The site on this target, an HPt domain-containing protein from a Saprospiraceae bacterium, posed a problem of mixed chemistry. Aromatic and aliphatic side chains lay among lysines, a glutamate and other polar groups, so a binder had to cover greasy surface without burying a charge that had no partner.

Target sequence: MDTSIDLHLMRQIVFDDEKLLEEMIGEWIADTESRVIQMDLHFREKNQLIFKNLHDLKTNLSMISCHDLVQKCQLMIDTSVSTEKLMDEKAWSELLHEINQLIEMMKMKIV

Starting binder, a 122-residue nanobody: QVQLVESGGGLVQAGASLRLSCAASGSFDGILILSVGWYRQAPGKQRELVAAIQVVWRETNYADSVKGRFTISRDRAKNMVYLQMNSLKPEDTAVYYCNFDYLTDGKEYDSWGQGTQVTVSS

The predicted pose of the binder on its target:
Amino acid sequence: MDTSIDLHLMRQIVFDDEKLLEEMIGEWIADTESRVIQMDLHFREKNQLIFKNLHDLKTNLSMISCHDLVQKCQLMIDTSVSTEKLMDEKAWSELLHEINQLIEMMKMKIV
Amino acid sequence: QVQLVESGGGLVQAGASLRLSCAASGSFDGILILSVGWYRQAPGKQRELVAAIQVVWRETNYADSVKGRFTISRDRAKNMVYLQMNSLKPEDTAVYYCNFDYLTDGKEYDSWGQGTQVTVSS
């Protein structure tokens, strides 16, 4: 992944306090990992919460300025709206892989 | 918001048929419909599921008491949901409610109609 992470929004929220920034990054990682697990479970179990979680994931991605992935999530939501179909499994798995790679990059920010 | 209006109820004899209609209106822009269904409530009883379509999963569910007699269907282009009720019994007497369950902007909403009375005389 050649996507750069941008932490400027997080830095604004914590007024550039590095200790608070590390805590916010840690919270972002924990929340995003949990969401990925829940989203994959919801996909497998045909649980309608998958759409709520996918919408909420866009907020996590926006916080670190991952706009390409925000657009990918939005496209998946819009496609489900227009077709009334669940996203296909291949596209789903590719999204989760990209999010997991992003999580690993964020973990490297606090090593 | 999605608004629902039921019609097609009435008084019929046991063994007759009725077709209920549910017209959905309002803003559908950006709405993901999750399920559409019919519920019923007899006096002094709790509202119970009659039939539902799980839209994204393409599954249809019926209460055991109506299987083989009732058929739910949907016309997406007209924003209509139907309940074809055959071989009606006095036990089917109730107010029938249409329900849409949907997401918009990441939030889940439930819309209900005002209901239509079905009365089946013996």
């Amino acid at each position: 992944m050649d996507t750069s992470i941008d932490l400027h929004l997080m830095r604004q929220i914590v007024f550039d306090d590095e200790k608070l920034l590390e805590e916010m990054i840690g919270e972002w990682i924990a929340d995003t990992e949990s969401r990925v697990i829940q989203m994959d479970l919801h996909f497998r179990e045909k649980n309608q919460l998958i759409f709520k979680n996918l919408h909420d994931l866009k907020t996590n991605l926006s916080m670190i300025s991952c706009h390409d992935l925000v657009q990918k999530c939005q496209l998946m939501i819009d496609t489900s709206v227009s077709t009334e179909k669940l996203m296909d499994e291949k596209a789903w798995s590719e999204l989760l892989h990209e999010i997991n790679q992003l999580i690993e990059m964020m973990k490297m920010k606090i090593v | 918001q999605v608004q629902l209006v039921e019609s097609g109820g009435g008084l019929v004899q046991a063994g007759a048929s009725l077709r209920l209609s549910c017209a959905a209106s309002g803003s559908f822009d950006g709405i993901l419909i999750l399920s559409v269904g019919w519920y019923r409530q007899a006096p002094g009883k709790q509202r119970e599921l009659v039939a539902a379509i799980q839209v994204v999963w393409r599954e249809t569910n019926y209460a055991d008491s109506v299987k083989g007699r009732f058929t739910i269907s949907r016309d997406r282009a007209k924003n209509m949901v139907y309940l074809q009720m055959n071989s009606l019994k006095p036990e089917d007497t109730a107010v029938y409610y249409c329900n849409f369950d949907y997401l918009t902007d990441g939030k889940e909403y439930d819309s209900w109609g005002q209901g239509t009375q079905v009365t089946v005389s013996s």

Residues are numbered sequentially along each chain, not by an antibody scheme. All structures and outcomes here were computed, and none was measured.

In the starting model, the binder's three CDR loops all reached the target's Phe51, through Leu32, Leu34, Val56, Trp57 and Leu103. Around this patch, binder Glu59 formed a salt bridge with target Lys46, framework Arg74 and Arg76 paired with target Glu84, and binder Asp101 and Glu108 hydrogen-bonded to target Gln48. Each variant carried one swap in the binder and was compared with the template, the best design up to that point.

## Ile33Glu

Ile33, in CDR1, only grazed the target's Glu84 before it was swapped for glutamate. Predicted affinity decreased sharply, and the variant could not be placed on the target with confidence. The new carboxylate may have been repelled by Glu84, or the loop may have needed a hydrophobic residue here to hold its shape.

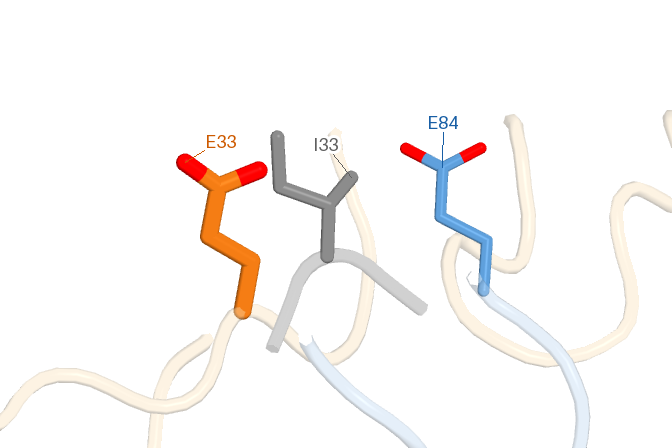
Ile33Glu near the target's Glu84, with the old side chain in gray, the new one in orange and the target residue in blue. Dashes in these pictures mark polar contacts in a single prediction; the text counts only contacts that most of the models share.

## Ile33Leu

The same isoleucine, at the fringe of target Glu84, was next replaced by its isomer leucine. The predicted effect was neutral. Leucine brushed Glu84 just as lightly, although binder Leu34 lost its contact with target Phe51. Taken with the glutamate result, this suggested that nonpolar character mattered more here than exact branching. Ile33 stayed.

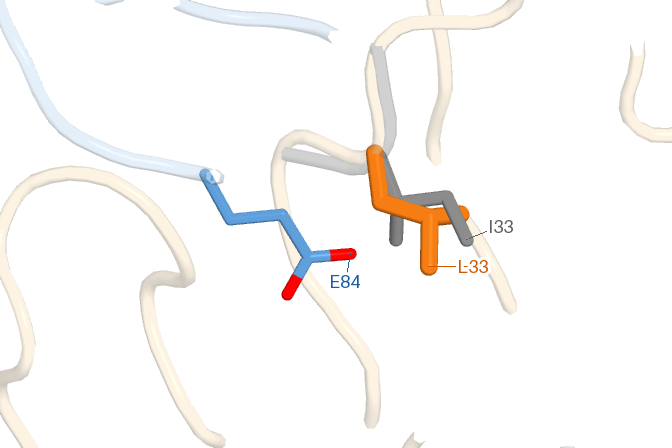
Ile33Leu beside the target's Glu84.

## Leu34Phe

Leu34 of CDR1 rested against the target's Gln48 and Phe51, and this swap made it aromatic. The variant came out level with the template in the prediction. Phenylalanine met the same residues, so the larger ring apparently fitted without finding anything new to cover. Leucine was retained.

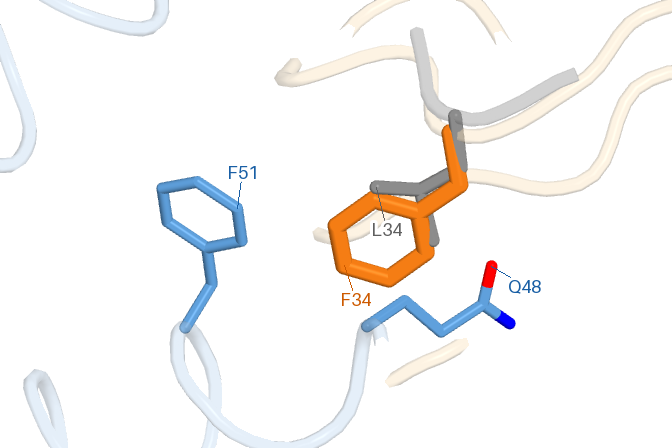
Leu34Phe with the target's Gln48 and Phe51.

## Gly106Phe

In CDR3, Gly106 had only glancing contact with the target's Lys52 and His55. Installing phenylalanine left predicted affinity essentially unchanged. The ring settled against His55, while binder Leu32 lost touch with target Ser80. One contact may have offset the other, and the swap was not adopted.

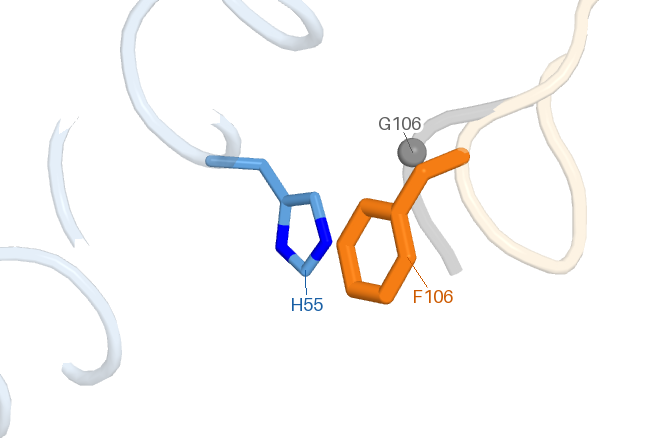
Gly106Phe next to the target's His55.

## Leu32Pro

Leu32, in CDR1, lay against the target's Phe51, Ser80 and Val81 and was exchanged for proline. This was predicted to impair binding, and no reliable pose emerged. Proline has less reach than leucine, lacks a backbone NH and restricts the chain, so lost packing and a distorted loop were both plausible causes.

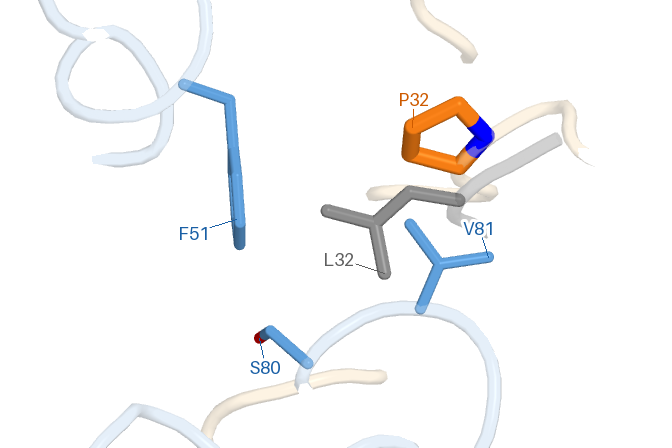
Leu32Pro with the target's Phe51, Ser80 and Val81.

## Leu34Asn

Asparagine took the place of Leu34 and its contacts with target Gln48 and Phe51. The variant came out behind in the prediction, without a dependable binding arrangement. Asparagine resembles leucine in outline, but its amide needs hydrogen-bond partners. Shedding water to lie beside Phe51 probably carried a cost that neither leucine nor phenylalanine had to pay.

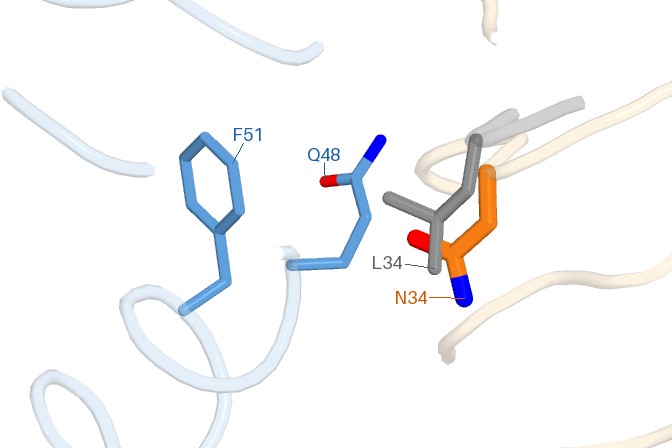
Leu34Asn shown with the target's Gln48 and Phe51.

## Asp105Glu

Asp105 of CDR3, which skimmed the target's His55, was lengthened to glutamate. The swap was predicted neither to improve nor to impair binding. Glutamate remained at the margin of His55, so the extra methylene seemed to offer no useful reach. Elsewhere, binder Leu32 let go of target Ser80, and binder Leu34 of target Phe51. The template kept its aspartate.

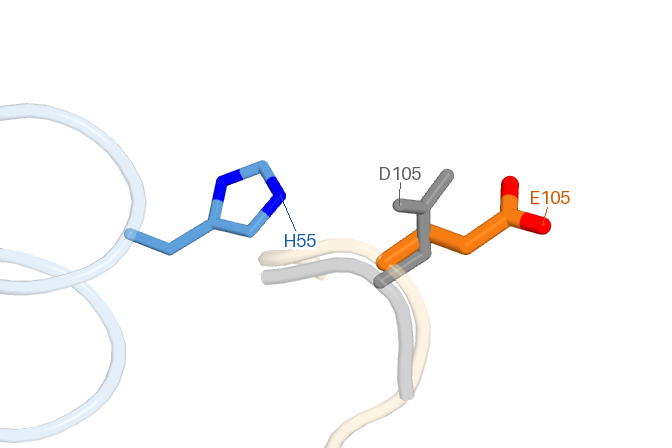
Asp105Glu near the target's His55.

## Val55Lys

Val55, in CDR2, sat against the target's Glu84 and was changed to lysine. The predicted effect was strongly negative, and the model gave no trustworthy pose. Opposite charges might look like a match, but Glu84 already had the binder's Arg74 and Arg76 as partners. A long, positively charged side chain may have crowded them while removing valine's compact packing.

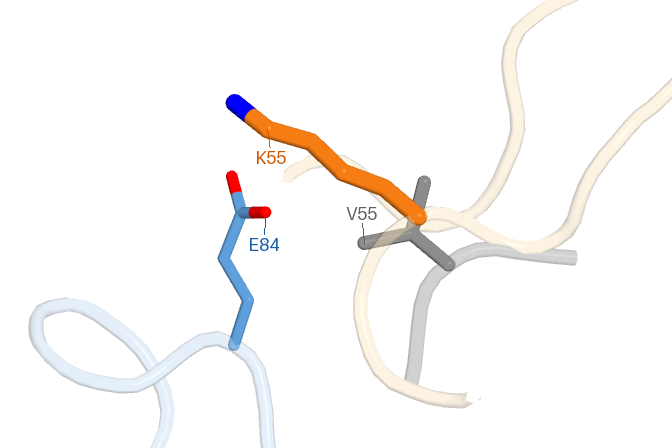
Val55Lys, with the variant laid onto the earlier design's pose, beside the target's Glu84.

## Ile31Thr

Ile31 of CDR1 made only faint contact with the target's Val81. With threonine in its place, predicted affinity increased, and this variant became the template. Threonine was just as marginal to Val81, so the contacts did not explain the gain. A smaller, more polar residue may simply have suited this edge of the loop.

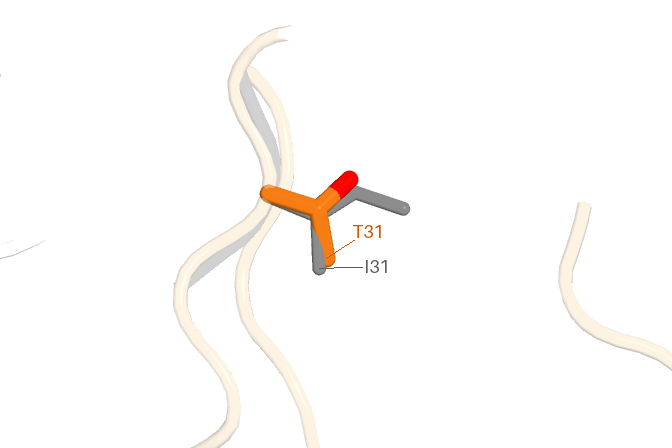
Ile31Thr, with no target residue close enough to be drawn.

## Leu34Val

In the template carrying Thr31, Leu34 leaned on the target's Gln48. Shortening it to valine had a negative predicted effect. Valine still touched Gln48, and binder Trp57 even gained a hydrogen bond to the backbone of target Lys46, so the contacts gave no clear reason. Alongside the phenylalanine and asparagine variants, the result suggested a need for a nonpolar side chain with at least leucine's reach.

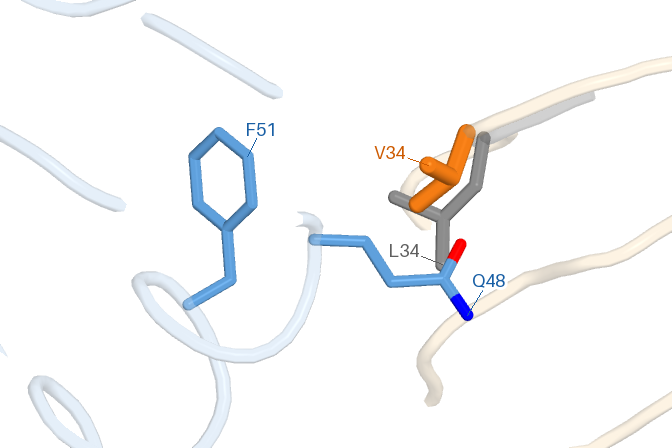
Leu34Val with the target's Gln48 and Phe51.

## Val56Trp

Val56 of CDR2 nestled among the target's Phe51, Lys85 and Leu86 and was enlarged to tryptophan. The variant came out far behind in the prediction and had no convincing placement on the target. Valine probably occupied a confined space, where a bulky indole could not fit without pushing the proteins apart.

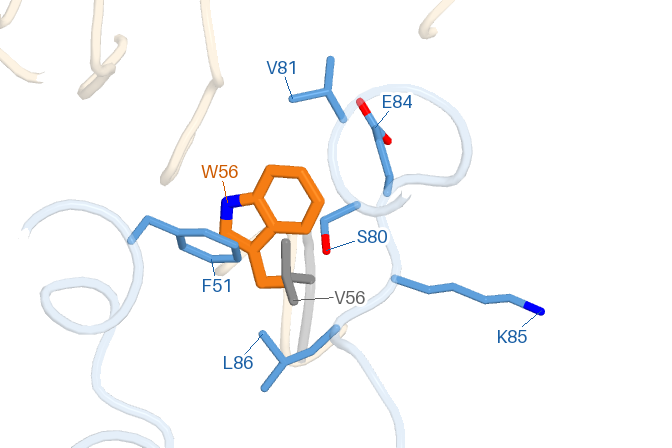
Val56Trp among the target's Phe51, Ser80, Val81, Glu84, Lys85 and Leu86.

## Leu103Phe

Leu103, in CDR3, contacted the target's Phe51 and was swapped for phenylalanine. This was predicted to improve binding by a wide margin, and Phe103 joined Thr31 in the template. The ring kept the Phe51 contact and extended to target Lys52 and His55, while binder Glu59 added packing against target Lys46. A flat aromatic group probably suited this stretch of helix because it could meet both neighbouring rings and the hydrocarbon stem of the lysine.

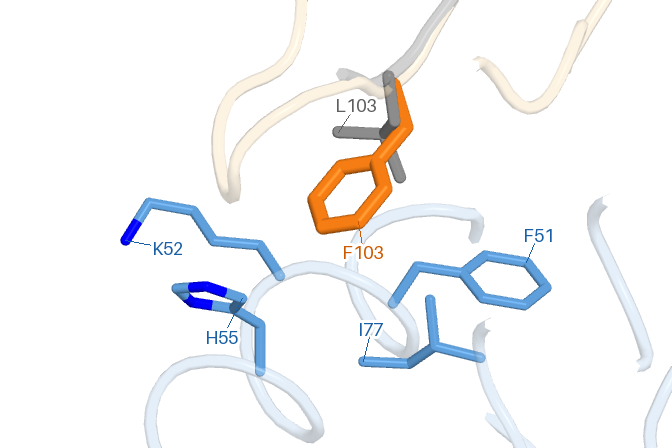
Leu103Phe with the target's Phe51, Lys52, His55 and Ile77.

## Arg58Gln

By this stage, Arg58 of CDR2 lay along the target's Lys85. Replacing it with glutamine made no appreciable difference to predicted affinity. Glutamine hardly reached Lys85, which suggested either that the packing was worth little or that its loss was balanced by removing a positive charge near the lysine. Arginine remained.

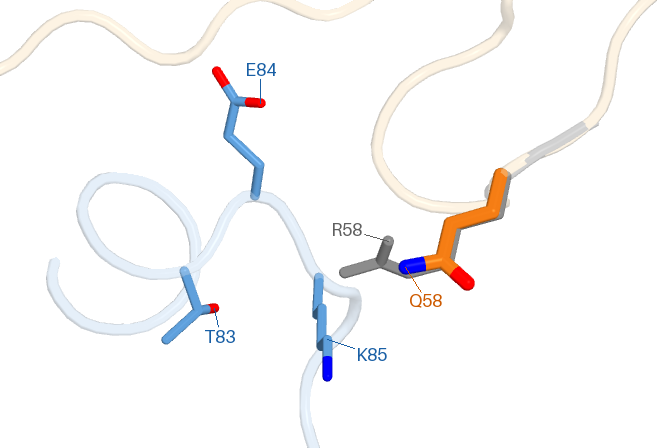
Arg58Gln beside the target's Thr83, Glu84 and Lys85.

## Trp57Glu

Trp57, also in CDR2, spread across the target's Lys46, Asn47, Gln48 and Leu86. Swapping it for glutamate was predicted to impair binding severely. Glutamate kept only a slight touch on Lys46 and Gln48, and binder Glu59 lost both its packing and its salt bridge with Lys46. The broad indole probably supplied surface coverage and helped position that ion pair, neither of which an extra negative charge could replace.

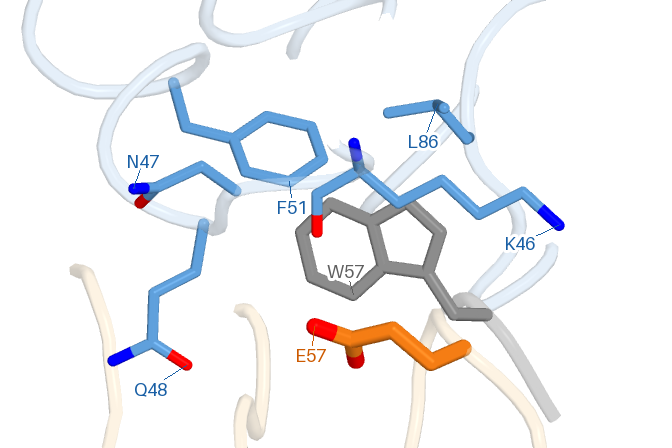
Trp57Glu with the target's Lys46, Asn47, Gln48, Phe51 and Leu86.

## Gly106Asp

Gly106, still at the edge of target Lys52 and His55, was changed to aspartate. Predicted affinity decreased, although the new side chain pressed against His55. Phenylalanine had been tolerated here in an earlier template, so loss of glycine's flexibility seemed an incomplete explanation. The carboxylate may have been costly to desolvate, or unwelcome near the binder's own Asp105 and Glu108.

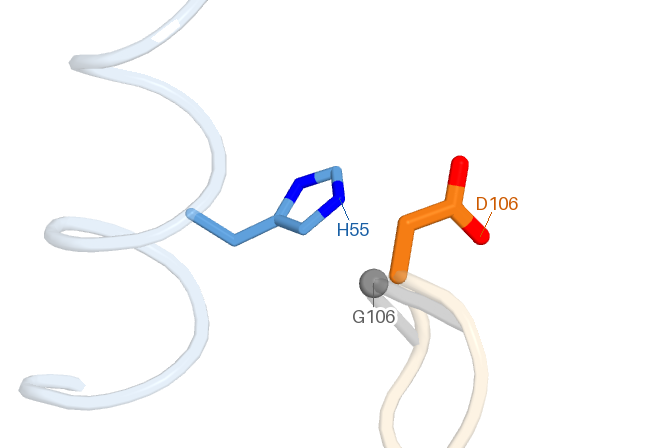
Gly106Asp next to the target's His55.

## Arg58Ser

Arg58, with its contact to target Lys85, was cut back to serine. The prediction put this variant about even with the template, which was left as it was. Serine made no lasting contact with the target. As with glutamine, this implied that the position contributed little on balance.

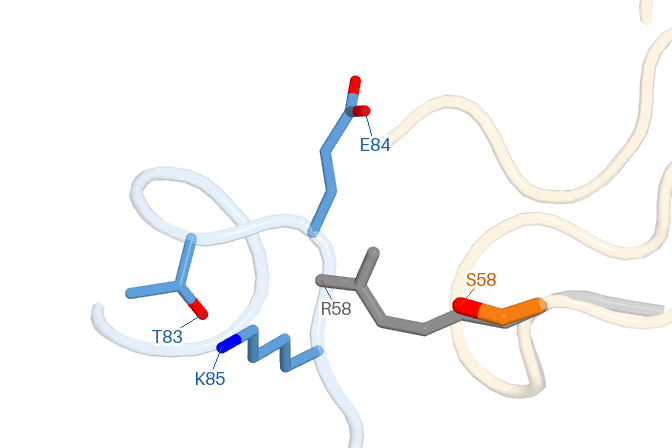
Arg58Ser near the target's Thr83, Glu84 and Lys85.

## Phe103Trp

Phe103, lying against the target's Phe51, Lys52 and His55, was expanded to tryptophan. The variant came out behind in the prediction. The indole kept Phe51 and His55 and reached target Ile77, but gave up Lys52. It probably had to sit differently to accommodate its size, making phenylalanine a closer fit than either the smaller leucine or the larger tryptophan.

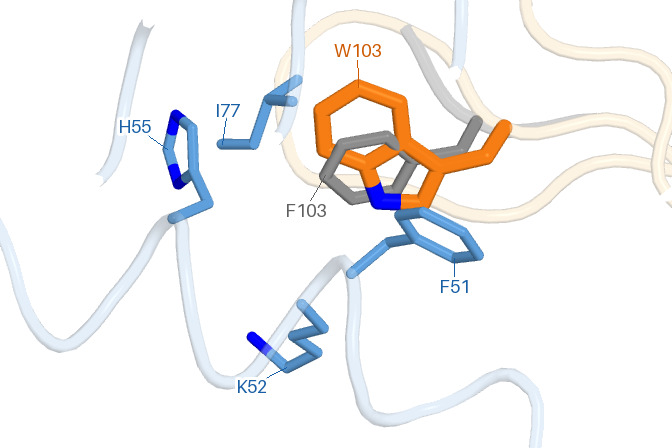
Phe103Trp with the target's Phe51, Lys52, His55 and Ile77.

## The resulting design

The best design overall carried Ile31Thr and Leu103Phe. It came out far ahead of the starting nanobody in the prediction, and its modelled interface was of moderate confidence.

Final sequence: QVQLVESGGGLVQAGASLRLSCAASGSFDGTLILSVGWYRQAPGKQRELVAAIQVVWRETNYADSVKGRFTISRDRAKNMVYLQMNSLKPEDTAVYYCNFDYFTDGKEYDSWGQGTQVTVSS

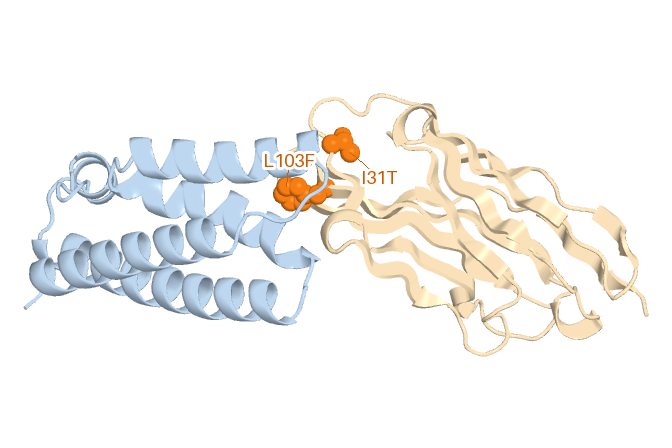
The whole final complex, with the target in pale blue, the binder in pale orange and the side chains that differ from the start as orange spheres.

## What the target wants from a binder

The predictions favored nonpolar side chains of well-matched size around the target's Phe51. On the binder, that meant phenylalanine at 103, spanning target Phe51, Lys52 and His55; leucine or phenylalanine at 34; and leucine at 32. In CDR2, they favored compact valines at 55 and 56, with a broad tryptophan at 57 covering target Lys46 through Gln48 and Leu86.

A polar rim accompanied this core in the final model: binder Glu59 with target Lys46, Arg74 and Arg76 with target Glu84, and Asp101 and Glu108 with target Gln48. Those binder residues were never swapped, so their individual worth remained untested. At the periphery, the predictions preferred threonine to isoleucine at 31, accepted either isoleucine or leucine at 33, and were indifferent to the swaps tried at 58 and 105.

They disfavored glutamate at 33 or 57, lysine at 55 and aspartate at 106, even where a complementary target charge lay close by. They also argued against proline at 32, asparagine or valine at 34, and oversized tryptophan at 56 or 103. Overall, the predictions favored filling the available space around Phe51 closely, without overfilling it or introducing new charges beside it.